# Substitutions in a minibinder against a bacterial sigma factor

The target was a bacterial Sigma-70 family RNA polymerase sigma factor.

Target sequence: MSRETDNELVSRCLEGDQRAYGELIDRYQKPVFNHALRTLGDERDAEDVTQNVFMKAYQHLANFNPDYKFFSWVYRIAINETINAAKRKRRHDALDDADAPTFFVDRDSEQEVLEGLWQLGAEDRALVLLKHFEGFSYAEIEYIMDVPLKTVKSRLYTARQRLKDILTRERRIQND

Starting binder sequence: MSKEDEELLKKMSPRSRKIFLMFRSNEEKLVKTGRIDPEDSSAGNLYREFYEEVLGPDFLKEDR

All structures and binding outcomes described here were computed rather than measured.

## Leucine 30 to isoleucine and arginine 35 to alanine

The predicted affinity of this variant, set against the starting binder, came out far behind. Binder Leu30 had rested on target Glu134, while binder Arg35 had reached from a loop to lie against target Phe71 and Phe136 and hydrogen-bond to the Glu134 backbone. Alanine is too short to do either of arginine's jobs, and isoleucine branches closer to the backbone than leucine. No reliable bound arrangement emerged, and either substitution could have been responsible. The starting binder remained the parent.

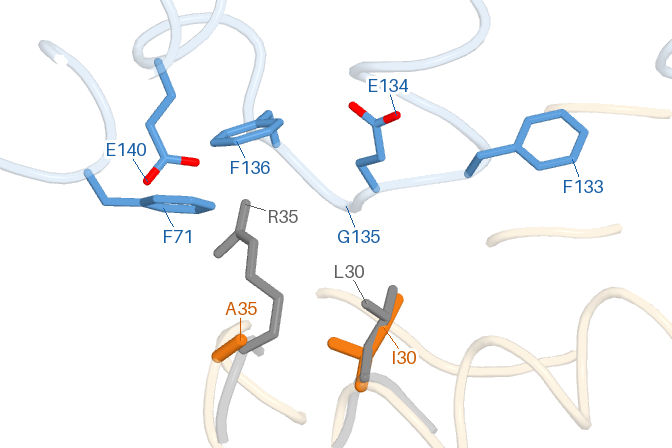
Arginine 35 to alanine and leucine 30 to isoleucine, laid onto the parent's pose near target Phe71, Glu134 and Phe136, with old side chains gray, new ones orange and target residues blue. Each close-up shows one of several predicted models, with close polar atoms joined by dashes; the text counts only contacts that most of the models share.

## Arginine 15 to leucine and isoleucine 19 to phenylalanine

In a word, the prediction for this pair was worse. In the binder's second helix, Arg15 had formed a salt bridge with target Glu112 and a hydrogen bond to the target Leu167 backbone, and Ile19 had sat against target Val113. The variant could not be placed with confidence. Leucine's side chain cannot make those polar bonds, and phenylalanine may have been too bulky, but the effects were not separated. Neither was kept.

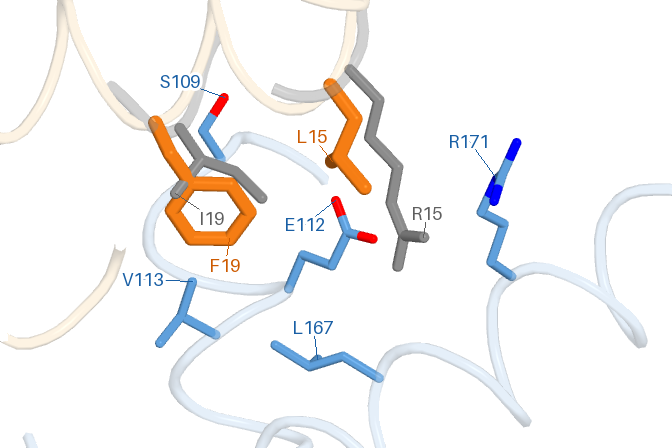
Arginine 15 to leucine and isoleucine 19 to phenylalanine, laid onto the parent's pose near target Glu112, Val113 and Leu167.

## Asparagine 26 to serine

This substitution hurt predicted binding badly. Binder Asn26, in the second helix, had hydrogen-bonded to target Arg38 and to the backbone of target Phe133. With serine, the binding mode became uncertain. Serine is also polar, but its short hydroxyl side chain probably could not span the distance that the amide had covered. Asparagine stayed.

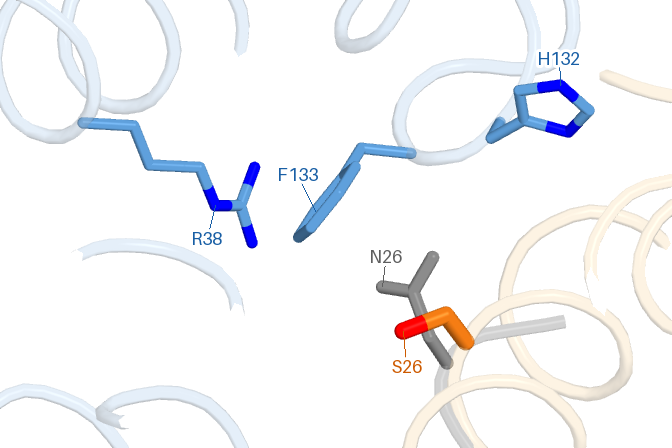
Asparagine 26 to serine, with target Arg38, His132 and Phe133.

## Methionine 22 to lysine and glutamate 62 to glutamine

The bottom line on these substitutions was much poorer predicted binding. Binder Met22 had nestled against target Ser109, Glu110 and Phe133, whereas binder Glu62, in the tail, had only grazed target Arg171. No dependable complex was obtained. Putting a charge into methionine's packing site seemed the likelier cause, although it was not tested alone. The parent was unchanged.

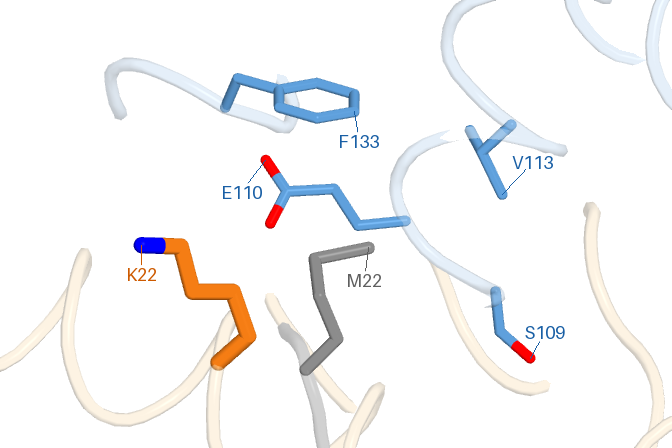
Methionine 22 to lysine, with target Ser109, Glu110 and Phe133.

## Glycine 56 to leucine and glutamate 62 to lysine

With these substitutions, the binder was expected to bind more strongly. Binder Gly56, in the loop after the third helix, had had no lasting contact, and leucine only brushed target Lys164. Binder Lys62 gave up glutamate's faint contact with target Arg171, and binder Lys61 came near the like-charged target Lys164. These contacts did not explain the gain, and neither substitution could be credited alone. This design became the parent.

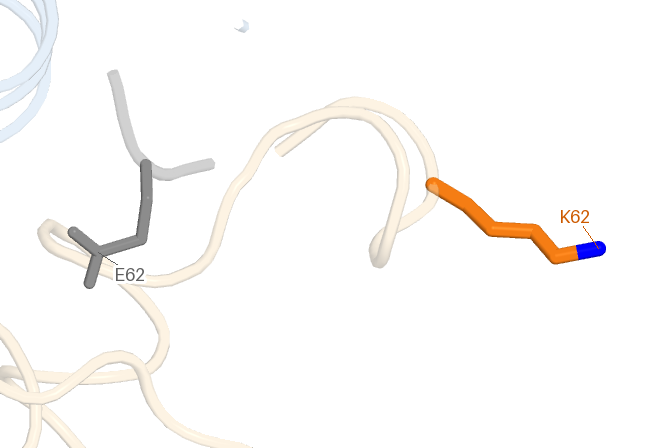
Glutamate 62 to lysine, with the old binder laid onto the new pose and no target residue close enough to be drawn.

## Glutamate 53 to glutamine

The modelled affinity of the glutamine variant came out far ahead of the parent's. Binder residue 53, in the third helix, lay against target Arg160 both before and after. The difference appeared a turn away, where binder Glu49 gained a salt bridge with Arg160 and a hydrogen bond to target Tyr138. Removing a neighbouring negative charge may have freed Glu49 to pair with the arginine while preserving the packing at 53. Gln53 was carried into the new parent.

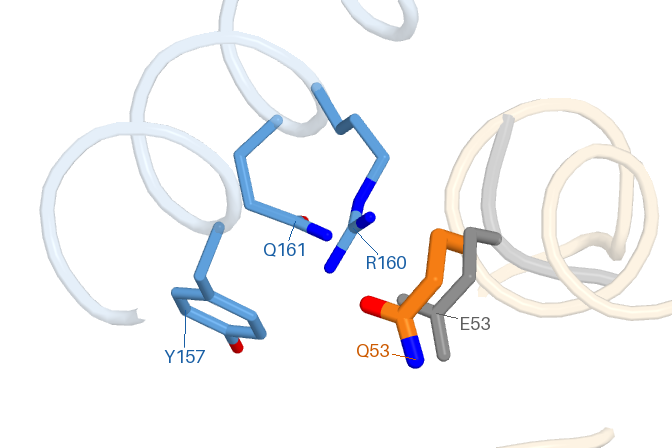
Glutamate 53 to glutamine, with target Tyr157, Arg160 and Gln161.

## Phenylalanine 23 to leucine

Summed up in a word, the computed effect was neutral. Binder Phe23, in the second helix, had covered target Val113, His132 and Phe133, and leucine retained only the contact with Phe133. A smaller hydrophobic side chain apparently sufficed, suggesting that the ring's wider reach added little. The parent kept phenylalanine.

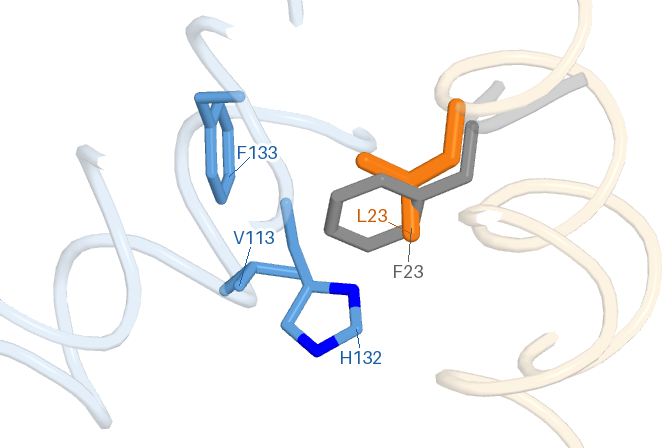
Phenylalanine 23 to leucine, with target Val113, His132 and Phe133.

## Lysine 18 to proline and phenylalanine 23 to tryptophan

This pair was predicted to hurt binding severely. Binder Lys18 had made only marginal contact with target Ser109, but it lay within the second helix, where proline would remove a backbone hydrogen bond and could introduce a kink. Tryptophan might also have crowded the site that Phe23 occupied against target Val113, His132 and Phe133. With no trustworthy placement, these explanations could not be told apart. Both substitutions were dropped.

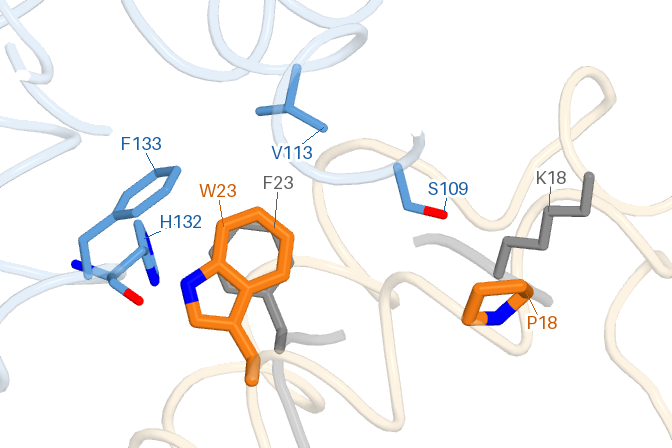
Phenylalanine 23 to tryptophan and lysine 18 to proline, with target Ser109, Val113, His132 and Phe133.

## Phenylalanine 23 to arginine and glutamine 53 to methionine

The net result here was far poorer modelled binding, and the variant found no convincing position on the target. Arginine put a charge where binder Phe23 had met the largely nonpolar patch around target Val113 and Phe133. Methionine replaced the polar amide of binder Gln53 beside target Arg160. The charge at 23 was a plausible culprit, but methionine was never assessed separately. The parent stood.

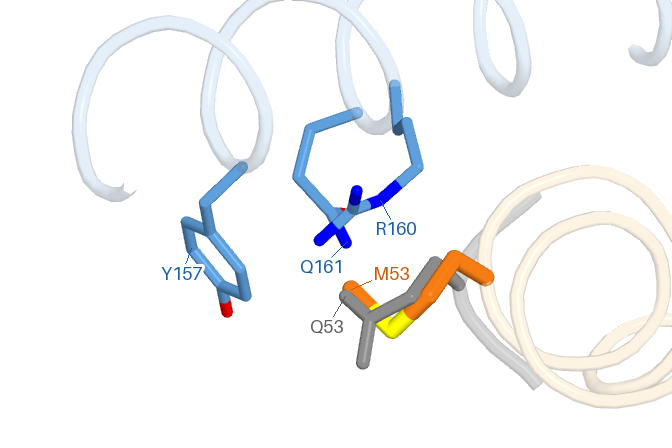
Glutamine 53 to methionine, with target Tyr157, Arg160 and Gln161.

## Valine 54 to aspartate

Carrying aspartate at 54, the binder was predicted to bind much less strongly. Binder Val54, in the third helix, had fitted against target Arg160, Leu163 and Lys164, and without it the docking was unresolved. The nearby positive charges might seem to invite an acid, but valine was probably using the leucine and the hydrocarbon stems of the arginine and lysine. A carboxylate would be costly to bury there. Valine was retained.

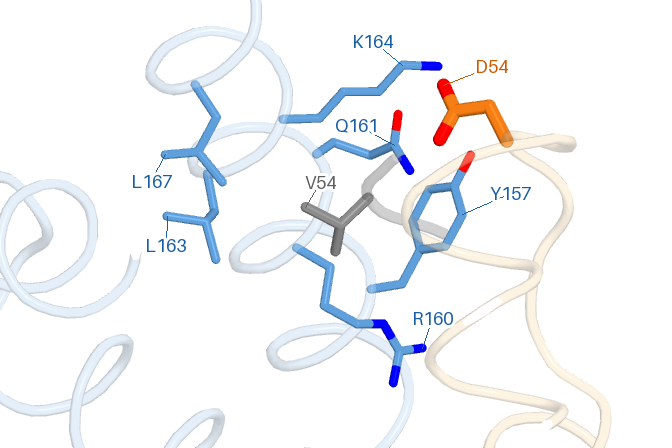
Valine 54 to aspartate, laid onto the parent's pose near target Arg160, Leu163 and Lys164.

## Leucine 56 to threonine

The predicted affinity of the threonine variant came out about even with the parent's. Binder Leu56 had only skimmed target Lys164, and Thr56 hydrogen-bonded to it through the binder's backbone. Such a bond needs no particular side chain, and the result suggested that leucine's hydrophobic bulk was not essential in this loop. Leucine stayed in the parent.

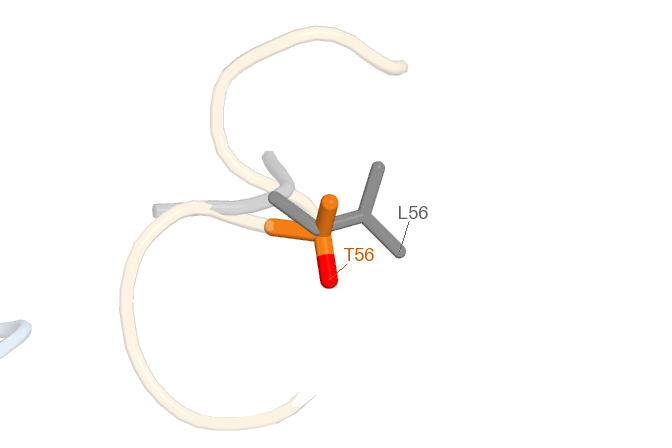
Leucine 56 to threonine, with no target residue close enough to be drawn.

## Glutamine 53 to aspartate

The one-word verdict on predicted binding was worse. Binder Asp53 still lay against target Arg160, and it added a salt bridge to that residue and a backbone hydrogen bond to target Gln161. However, binder Glu49 lost its own salt bridge with Arg160 and its packing against target His132. As with glutamate earlier, an acid at 53 seemed to interfere with Glu49, so the new salt bridge came at the expense of a more useful arrangement. Glutamine was kept.

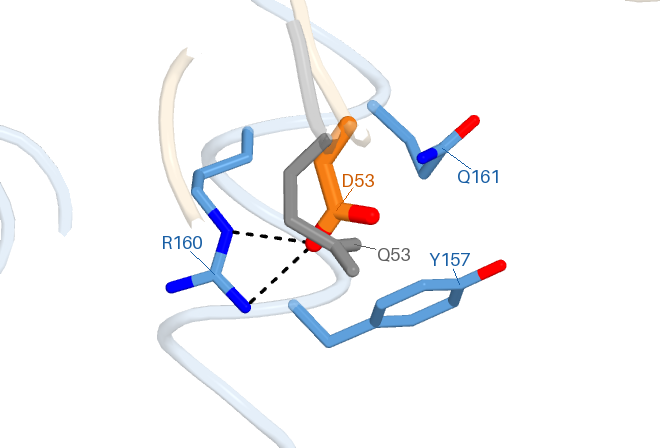
Glutamine 53 to aspartate, with target Tyr157, Arg160 and Gln161.

## Lysine 18 to leucine and methionine 22 to leucine

These substitutions did heavy harm to computed binding and left no well-defined complex. Binder Lys18 had been at the fringe of target Ser109, and binder Met22 had lain along target Ser109 and Glu110. Branched leucine may have fitted poorly where slender, flexible methionine had been, or a hydrophobic residue at 18 may have suited this polar surface badly. Neither was isolated, and neither was adopted.

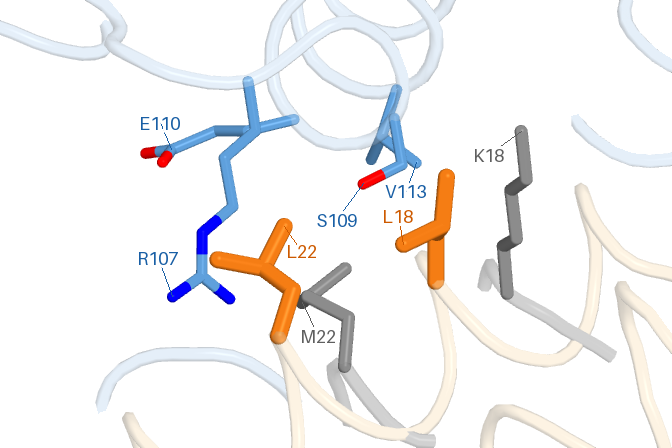
Methionine 22 to leucine and lysine 18 to leucine, with target Arg107, Ser109, Glu110 and Val113.

## Phenylalanine 50 to serine and aspartate 58 to tyrosine

The upshot for this pair was much poorer predicted binding. Binder Phe50, in the third helix, had pressed against target His132 and Leu163, and binder Asp58, in the following loop, had formed a salt bridge with target Lys164. Serine removed a large hydrophobic surface and tyrosine removed the charge. Either loss could explain why no credible bound structure emerged. The parent was retained.

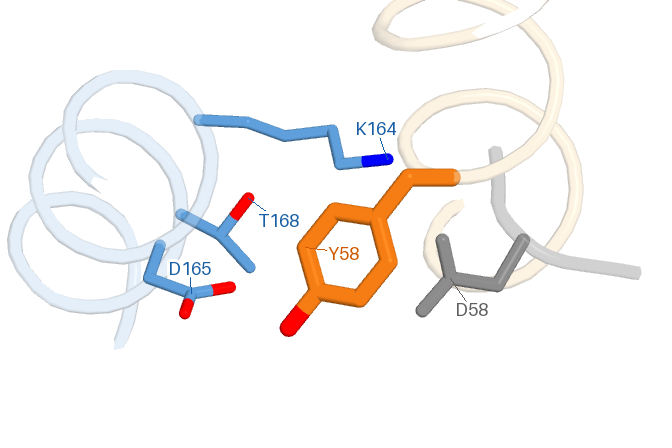
Aspartate 58 to tyrosine, with target Lys164, Asp165 and Thr168.

## Valine 54 to alanine and leucine 56 to histidine

Edited this way, the binder was expected to bind far less strongly. Binder Ala54 still touched target Arg160 but no longer reached Leu163 or Lys164, and binder His56 lost leucine's slight contact with Lys164. Binder Met22 gained packing against target Phe133, which evidently did not compensate. Since position 56 had tolerated threonine, the lost packing at 54 was the more probable cause, though histidine could have contributed. Both were discarded.

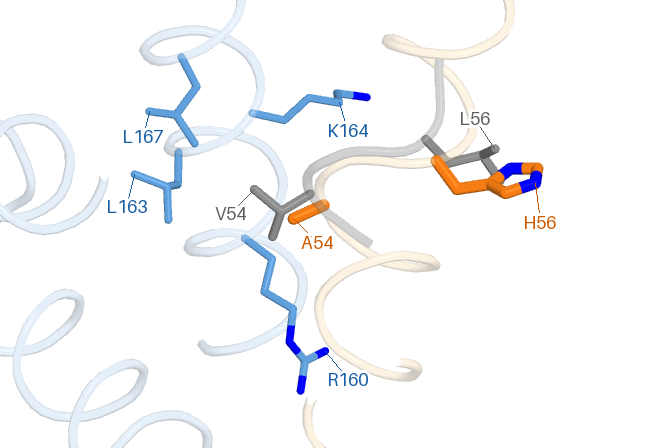
Valine 54 to alanine and leucine 56 to histidine, with target Arg160, Leu163 and Lys164.

## Lysine 61 to serine

This substitution was roughly neutral for predicted binding. Binder Lys61, in the tail, had sat near the like-charged target Lys164, and serine made no persistent contact. Any repulsion was probably weak, as it often is between flexible lysines in water. The parent kept lysine.

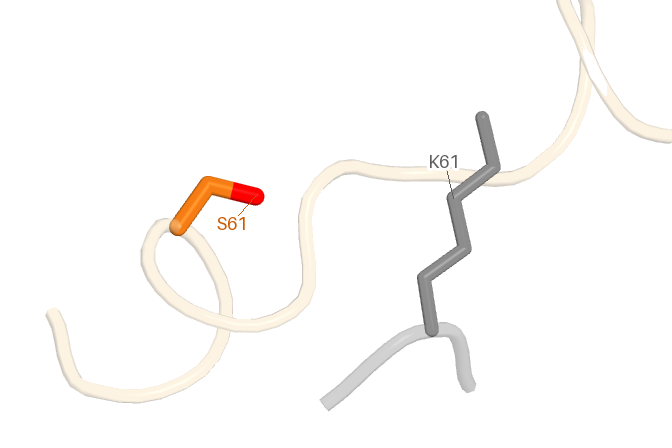
Lysine 61 to serine, with the old binder laid onto the new pose and no target residue close enough to be drawn.

## Lysine 18 to arginine and serine 42 to glutamate

The bottom line on this pair was improved predicted binding. Where binder Lys18 had scarcely met target Ser109, Arg18 formed a salt bridge with target Glu112. Binder Ser42, in the loop before the third helix, had had no regular partner, and Glu42 formed a salt bridge with target Lys131. Both turned little-used positions into complementary charges, which plausibly explained the gain, although their shares were unknown. Both were carried forward.

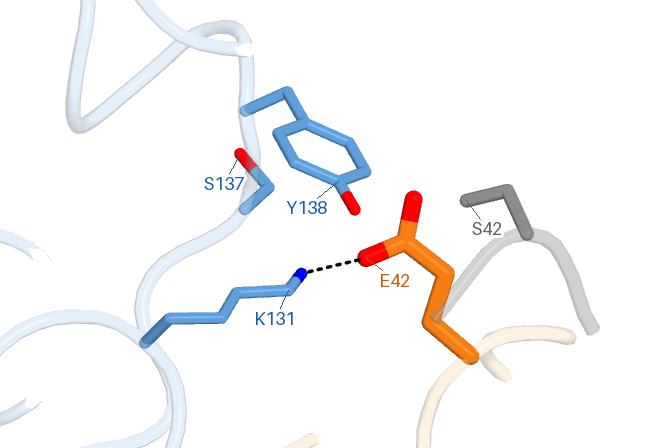
Serine 42 to glutamate, with the old binder laid onto the new pose near target Lys131, Ser137 and Tyr138.

## The final design

That design was the best overall, with a confidently modelled interface and predicted binding far better than the starting binder's. It carried lysine 18 to arginine, serine 42 to glutamate, glutamate 53 to glutamine, glycine 56 to leucine and glutamate 62 to lysine.

Final binder sequence: MSKEDEELLKKMSPRSRRIFLMFRSNEEKLVKTGRIDPEDSEAGNLYREFYEQVLLPDFLKKDR

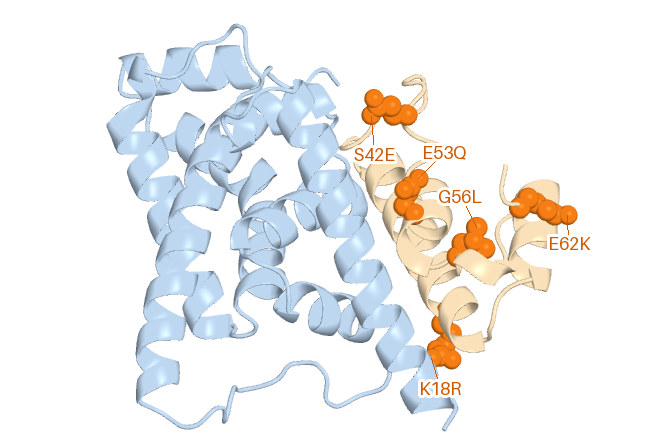
The whole final complex, with the target pale blue, the binder pale orange and side chains that differ from the start as orange spheres.

## What this target wants from a binder

The predictions favored hydrophobic side chains on the binder's second and third helices: Ile19, Met22 and phenylalanine or leucine at 23 against target Ser109, Glu110, Val113 and Phe133, and Phe50 and Val54 against target His132, Arg160, Leu163 and Lys164.

Around these, they favored polar groups with suitable reach and charge. Binder Asn26 bonded to the target Phe133 backbone, Arg35 lay against target Phe71 and Phe136, Arg15 and Arg18 paired with target Glu112, Glu42 with target Lys131, and Asp58 with target Lys164. The clearest single gain came from neutral glutamine at binder position 53, which apparently left target Arg160 available to binder Glu49.

The predictions disfavored an acid at binder position 53 or 54 and serine at 26. Designs that put a charge at 22 or 23, proline at 18, or a small side chain at 35, 50 or 54 also fared badly, though each carried a second substitution. Threonine at 56 and serine at 61 made little predicted difference.